# Substitutions in a minibinder against a DsbD N-terminal domain protein

The target was an Acidobacteriota protein containing a thiol:disulfide interchange protein DsbD N-terminal domain; the sequence used may represent only one domain.

Target sequence: MPIMWCALIAMVLTAAPIETMHVKVATSVKDAATRRATLVVDVEPKPRMHVYAPGQPGFIVVSLTLEKDPAFTAAAPKFPKPEKIVFAPLNETQLVYAKPFRIVQDVTRTSRGPLTIKGTLRYQACDDTVCYRPTNVPLEWTVR

Starting minibinder, 70 residues: GDWIVVRPKELPDVQIAGRTLDDVISKLLDHLDYVAEELAKGVEYEVITEDPEDKERVEKFIEEIRKAVQ

Co-folded model of the target and the binder:
């Protein structure tokens, strides 16, 4: 009983998706070759939410920033093609993600062995009538 | 016309849209602590609407919050 409870707590803390008031966020690693890996962030806006995509002026757009560490170098993160919506209150065309989307970032590590990479997802979310304060989501990946 | 929009002039942050004065005031109250913090920092808000009476009333409400945090 106590050992199973402790193991479940540890697994929940390391594996659970991150949820905010506006989005669900999950991290993973793919293409983990000798020294190269792809960091993955899967973002799901909650119902009636959207986040601003790169290229949208006047808002905090989605960004991914890795904490610097001499153990790796990183390419720029890649963002998918945004959706266009019309924001009715101002009759403005806006670039957003209103559906699940994936951010990828290629990294090259300087040594072998397990590496923990930390980063921050930053976004600004809106519903039909309210745009909320920008939010930072701390993220972590383990690259083996 | 049909909308009243309240947003910061310079930085993207909390933005509120509503179709009536009461709706906008209610939403401003829902975010009051944050709007008050931003006003205390000197952030200026703009009110975008085609109705000058609504514009004036919302601007006065924001000014009262600003006075309360000085």

The site on the target included three loop segments, Gly58 to Ile60, Ala88 to Leu90 and Thr129 to Pro134, along with strand residues such as Phe87, Glu92 and Gln124. The binder's second strand paired with the last segment through backbone hydrogen bonds, from its Gln15 to target Cys131 and from its Ala17 to target Thr129. Neighbouring strands, loops and the first helix supplied further contacts.

All structures and changes in binding were computed, not measured. Each candidate was made from, and compared with, the best design so far, called the incumbent.

1. The first candidate changed binder Pro12 to Asp, Val14 to Ile, Gln15 to Asn and Ile48 to Ala. On the target, Pro12 had rested against Gly58, Phe59 and Ile60, Val14 against Arg133, Gln15 against Phe59 and Cys131, and Ile48 against Leu90. Computed binding went down sharply. No reliable pose emerged; the shorter side chains at 15 and 48 may have lost packing, but no single substitution could be blamed.

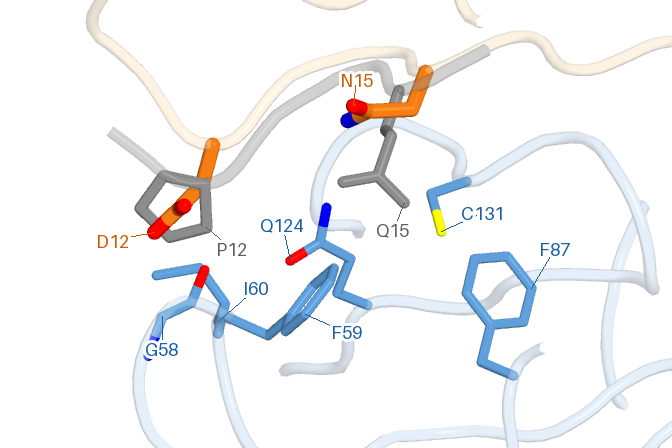
Binder Gln15 to Asn and Pro12 to Asp near target Phe59, Ile60 and Cys131, with old side chains gray, new ones orange and target residues blue. Each close-up shows one of several predicted models, with close polar atoms joined by dashes; the text follows the consensus of the predictions, so the two can differ.

2. Binder Arg7, a first-strand residue that grazed target Leu90 and Glu92, was changed to Glu. The substitution was predicted to weaken binding. The binder could not be placed with confidence, although repulsion between the new carboxylate and target Glu92 was a plausible cause.

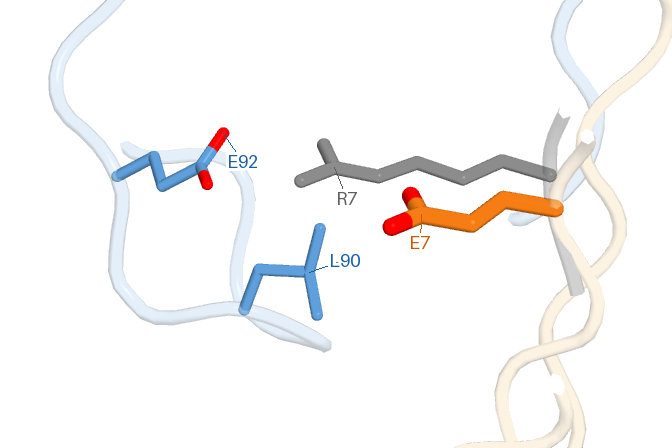
Binder Arg7 to Glu, with target Leu90 and Glu92.

3. Binder Trp3 to Leu was combined with Pro12 to Arg. The tryptophan had covered target Ala88, Pro89 and Thr129, and the proline had met the target's Gly58 loop. The pair was predicted to destabilize the complex greatly. With no dependable pose, the loss of the broad indole surface could not be separated from the loop change.

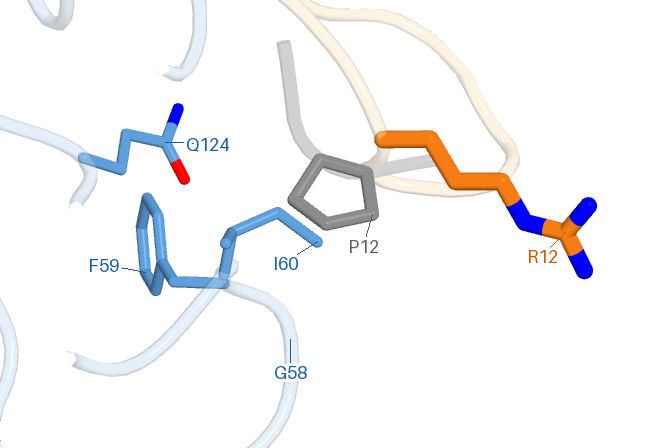
Binder Pro12 to Arg near target Gly58, Phe59 and Ile60, with the candidate laid onto the earlier pose.

4. Two binder loop residues changed, Pro12 to Ser and Asp13 to Ser. Pro12 had touched target Gly58 through Ile60, and Asp13 had made a backbone hydrogen bond to target Gln124. Computed binding went up, and this candidate became the incumbent. Ser13 kept that bond, while Ser12 touched only target Ile60. Binder Leu11 reached target Gly58 and Phe59, and binder Gln15 reached target Phe87, although binder Val14 left target Arg133. Removing the rigid ring, the charge or both may have let the loop settle differently.

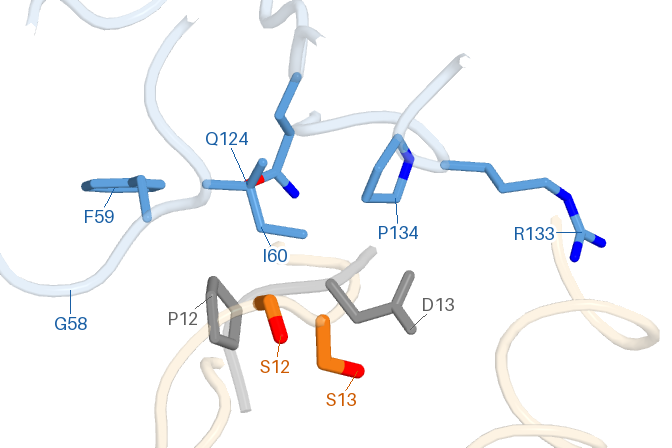
Binder Pro12 to Ser and Asp13 to Ser, with target Gly58, Phe59, Ile60 and Gln124.

5. In the binder's second strand, Gln15 to Leu accompanied Ala17 to Leu. The glutamine had lain against target Phe87 and Cys131, the alanine against target Pro89 and Thr129. Computed binding was essentially unchanged, and the incumbent stayed. Both backbone hydrogen bonds survived. Leu15 lost the glutamine's packing while Leu17 added target Phe87, so the effects may have cancelled.

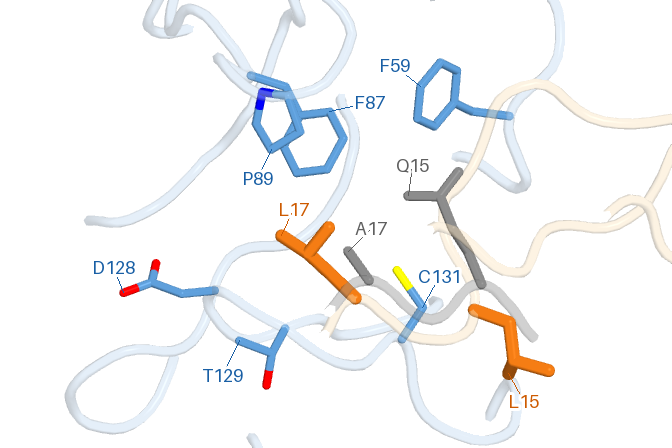
Binder Ala17 to Leu and Gln15 to Leu, with target Phe87, Pro89, Thr129 and Cys131.

6. This candidate carried binder Ala17 to Gln and His31 to Leu. Ala17 had sat against target Pro89 and Thr129, and His31, in the first helix, against target Val130 and Tyr132. The substitutions were predicted to weaken binding severely. Gln17 added hydrogen bonds to the backbone of target Asp128 and Thr129, but Leu31 lost target Tyr132, and binder Trp3 and Leu11 also lost contacts. The new bonds may not have repaid the lost packing and the cost of burying an amide.

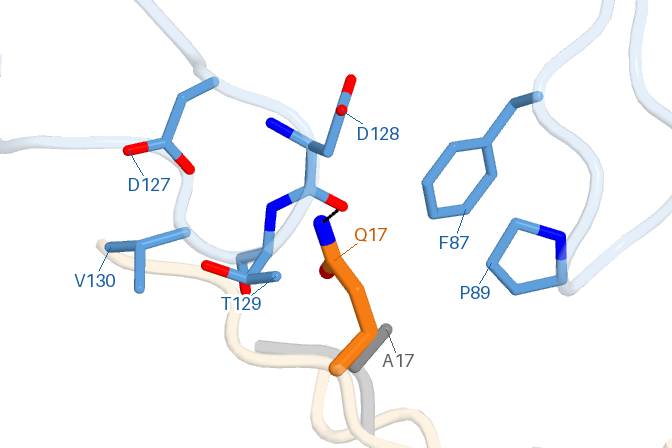
Binder Ala17 to Gln, with target Phe87, Pro89, Asp128 and Thr129.

7. Binder Leu11, a loop residue lying against target Gly58 and Phe59, was changed to Lys. This was predicted to strengthen binding and was carried forward. Lys11 retained only the contact with target Gly58, so the contacts did not explain the gain. A charged tip may simply have suited a partly exposed position.

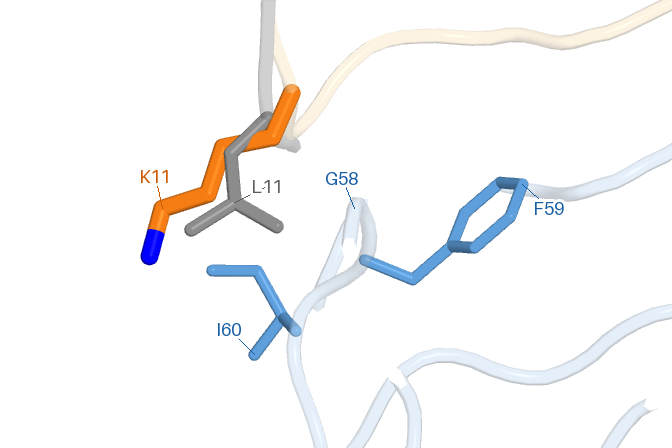
Binder Leu11 to Lys, with target Gly58, Phe59 and Ile60.

8. Binder Lys11 to Met was paired with Lys27 to Arg. Lys11 had touched target Gly58, while Lys27, in the first helix, had hydrogen-bonded to target Thr129 and leaned on Val130. Computed binding went down steeply. Met11 added target Phe59, but Arg27 lost the hydrogen bond, and binder Trp3 and Val5 lost target Thr129 and Pro89, respectively. A hydrophobic residue at 11 may have undone the previous gain, though neither substitution was isolated here.

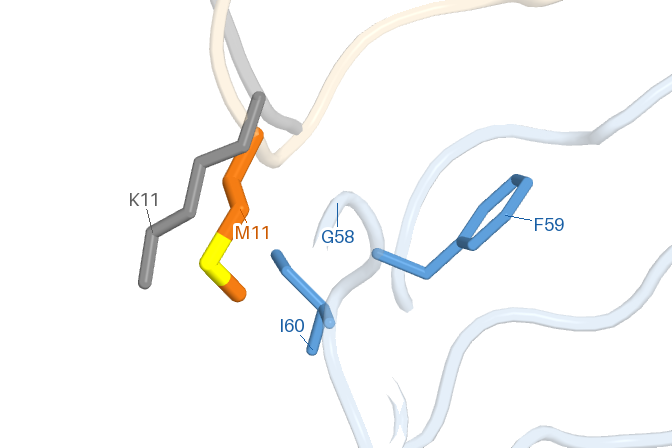
Binder Lys11 to Met, with target Gly58, Phe59 and Ile60.

9. Next came binder Ile4 to Val and Gln15 to Val. Ile4 had no persistent target contact, whereas Gln15 had met target Phe87 and Cys131. The pair was predicted to destabilize the complex. Val15 kept its backbone bond and packing with Cys131 but no longer reached Phe87, and binder Ile48 lost target Leu90. The short, branched valine may have filled this space less well.

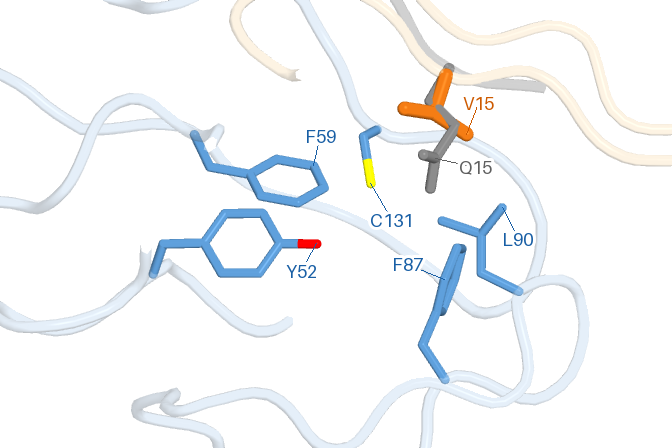
Binder Gln15 to Val, with target Phe59, Phe87 and Cys131.

10. Binder Ser12, which rested on target Ile60, was changed to Arg. Computed binding went down. Arg12 met target Phe59 and formed a salt bridge with target Glu92, but binder Val5 lost target Pro89 and binder Lys11 lost target Gly58. In this setting, the new interactions apparently came at the expense of others.

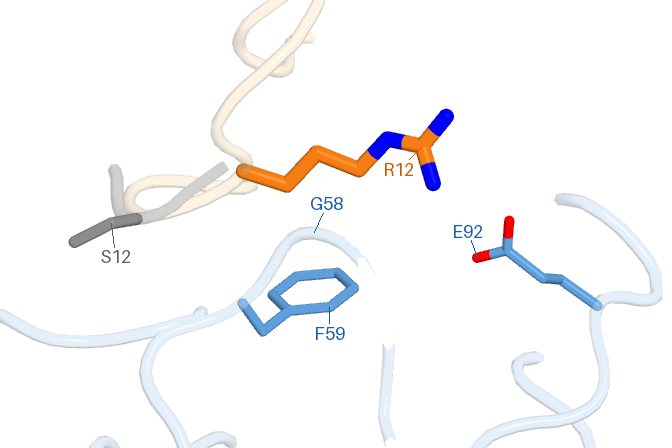
Binder Ser12 to Arg near target Gly58, Phe59 and Glu92, with the old binder laid onto the new pose.

11. Binder Ser13 to His was tried with Ile48 to Met. Ser13 had made the backbone hydrogen bond to target Gln124, and Ile48, in the third strand, had touched target Leu90. The combination was predicted to weaken binding. Both interactions persisted, leaving the decline unexplained by the contacts.

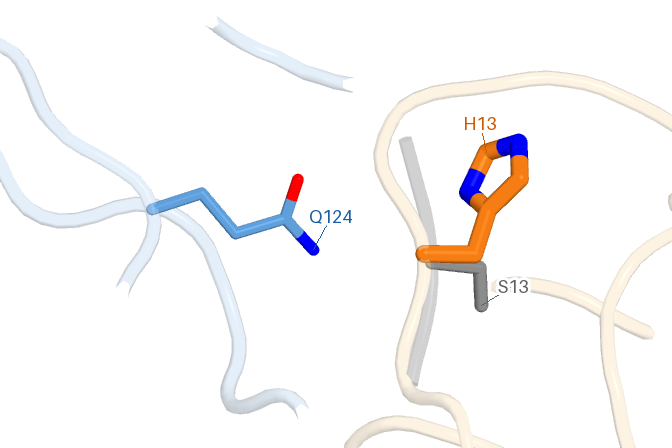
Binder Ser13 to His, with target Gln124.

12. This candidate changed binder Pro8 to Ser, Glu10 to Asn, Val14 to Leu and Phe61 to Leu. Val14 had brushed target Val130 and Cys131; the others had no lasting target contact. The set was predicted to stabilize the complex, and all four were kept. None of the new residues touched the target consistently. Binder Tyr34 gained target Pro134, while binder Val5 and Ser12 lost target Pro89 and Ile60, respectively. The benefit was probably indirect, perhaps through loop shape or internal packing.

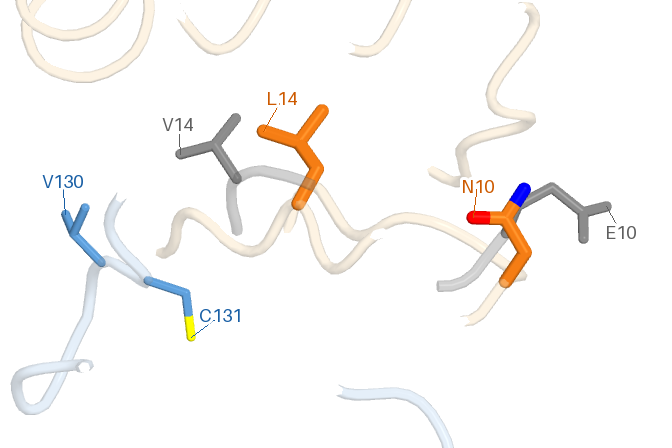
Binder Val14 to Leu and Glu10 to Asn, with target Val130 and Cys131.

13. Binder Arg7 to Val came with Ile16 to Tyr. By now Arg7 lay against target Leu90 and formed a salt bridge with Glu92, while Ile16 only skimmed target Thr129 and Val130. Computed binding held about level, and neither substitution was kept. Val7 lost the salt bridge, but Tyr16 met target Val130 and binder Val5 regained target Pro89. Either the bridge contributed little or the added packing offset its loss.

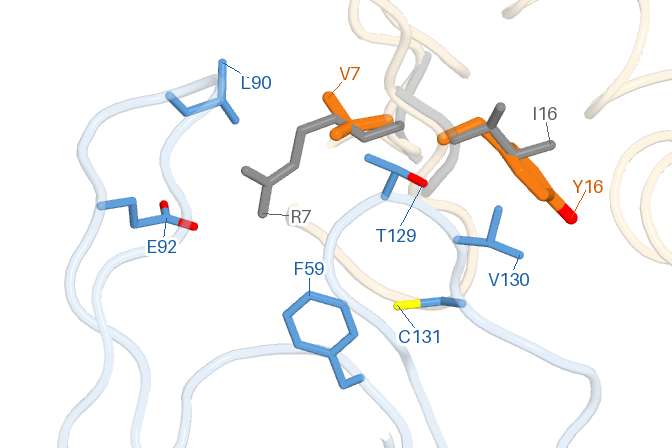
Binder Ile16 to Tyr and Arg7 to Val, with target Leu90, Glu92 and Val130.

14. Binder Ala17, nestled against target Pro89 and Thr129, was changed to Asp. This was predicted to destabilize the complex strongly. Asp17 preserved the backbone bond and added target Phe87, while binder Trp3 lost target Thr129. The likely cost was stripping water from a carboxylate beside the nonpolar rings of Phe87 and Pro89, perhaps with repulsion from target Asp128.

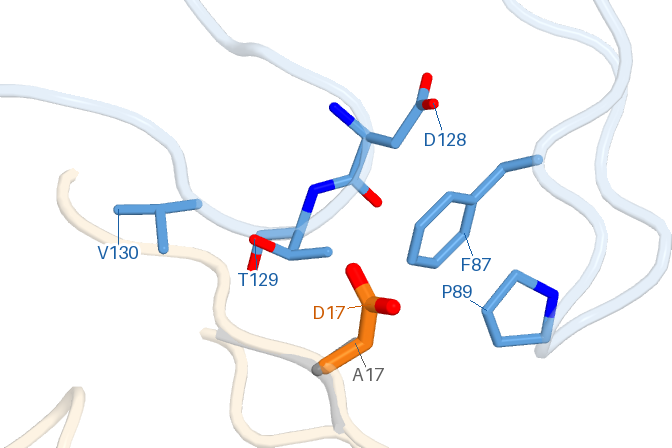
Binder Ala17 to Asp, with target Phe87, Pro89, Asp128 and Thr129.

15. Binder Ser12 to Arg was combined with Thr49 to Ser. Neither loop residue had a steady target contact in the incumbent. Computed binding went up, and both were carried forward. Arg12 lay against target Gly58 and Phe59 and made a backbone-to-backbone hydrogen bond with Gly58, while binder Lys11 gained target Ile60. Ser49 stayed off the interface. The loop substitutions of candidate 12 may have let arginine sit differently than in candidate 10, although a contribution from Ser49 could not be excluded.

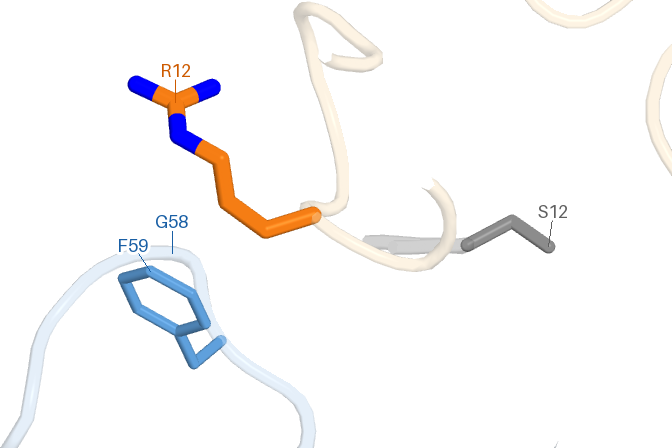
Binder Ser12 to Arg near target Gly58 and Phe59, with the old binder laid onto the new pose.

16. In the binder's first helix, His31 to Phe accompanied Glu37 to Lys. His31 had contacted target Val130 and Tyr132, and Glu37 had formed a salt bridge with target Arg133. The pair was predicted to weaken binding greatly. Phe31 kept the histidine's partners, but Lys37 put a positive charge beside Arg133; binder Tyr34 also lost target Tyr132, and binder Lys11 lost target Ile60. Charge reversal was the likelier cause, though it was not tested alone.

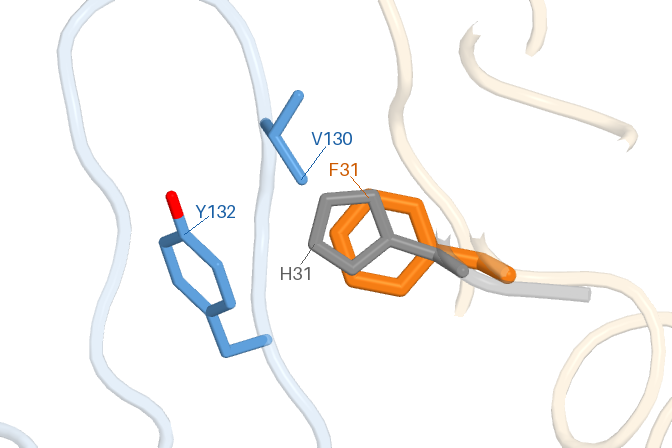
Binder His31 to Phe, with target Val130 and Tyr132.

17. Binder Asp33, a helix residue at the fringe of target Arg133, was changed to Asn. Computed binding stayed about the same, and the incumbent was retained. Asn33 made the same marginal contact, suggesting that charge mattered little at this position.

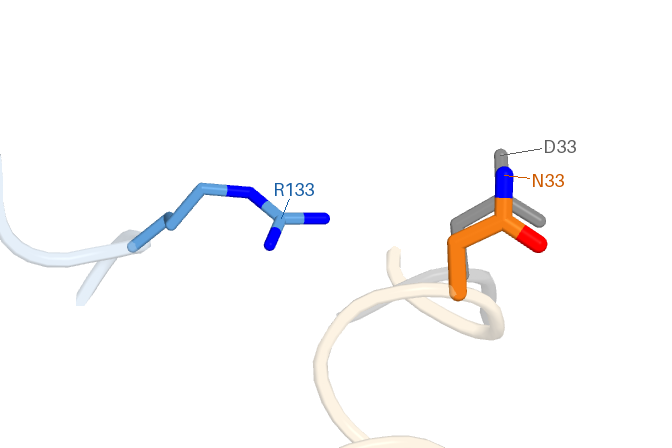
Binder Asp33 to Asn, with target Arg133.

18. Binder Lys27, which hydrogen-bonded to target Thr129 and touched Val130, was changed to Arg. Computed binding was effectively unaltered, so the lysine stayed. Arg27 lay against both residues without the hydrogen bond; binder Trp3 and Ala17 lost packing with target Thr129, and binder Arg12 with target Gly58. The bond thus seemed dispensable, pointing toward Met11 or the combination in candidate 8, though the surrounding sequence had since changed.

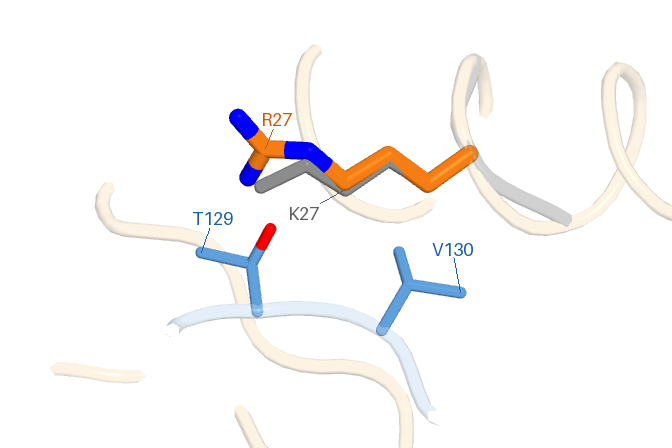
Binder Lys27 to Arg, with target Thr129 and Val130.

The best design was candidate 15, whose computed binding was far above that of the start and whose interface was predicted with confidence. It differed from the starting binder by Pro8 to Ser, Glu10 to Asn, Leu11 to Lys, Pro12 to Arg, Asp13 to Ser, Val14 to Leu, Thr49 to Ser and Phe61 to Leu.

Final sequence: GDWIVVRSKNKRSLQIAGRTLDDVISKLLDHLDYVAEELAKGVEYEVISEDPEDKERVEKLIEEIRKAVQ

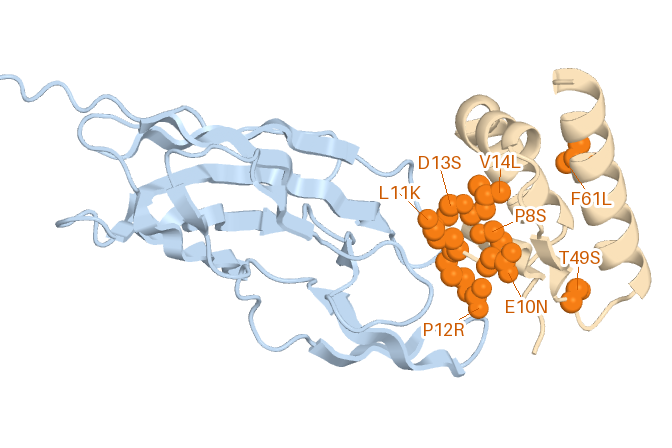
The final complex, with the target pale blue, the binder pale orange and side chains that differ from the start as orange spheres.

The predictions favored a binder strand paired with target Thr129 and Cys131 through the backbone at positions 17 and 15. Glutamine at 15 had the reach to meet target Phe59 and Phe87, and candidates carrying the shorter Asn or Val fared worse, always alongside other substitutions. Position 17 suited a nonpolar side chain: alanine served, and leucine was tolerated together with Leu15. Around this strand, binder Trp3, Val5 and Ile48 covered the hydrophobic patch at target Pro89 and Leu90, while binder Lys27, His31 and Tyr34 lined target Thr129 through Pro134.

Beside the target's Gly58 loop, the predictions favored a polar binder loop with Lys11, Arg12 and Ser13, although the value of arginine depended on the rest of the sequence. They also favored an acid at binder position 37, facing target Arg133, and no acid at position 7, facing target Glu92. The clearest things to avoid were like charges at those two sites, aspartate at binder position 17 and a hydrophobic side chain at 11.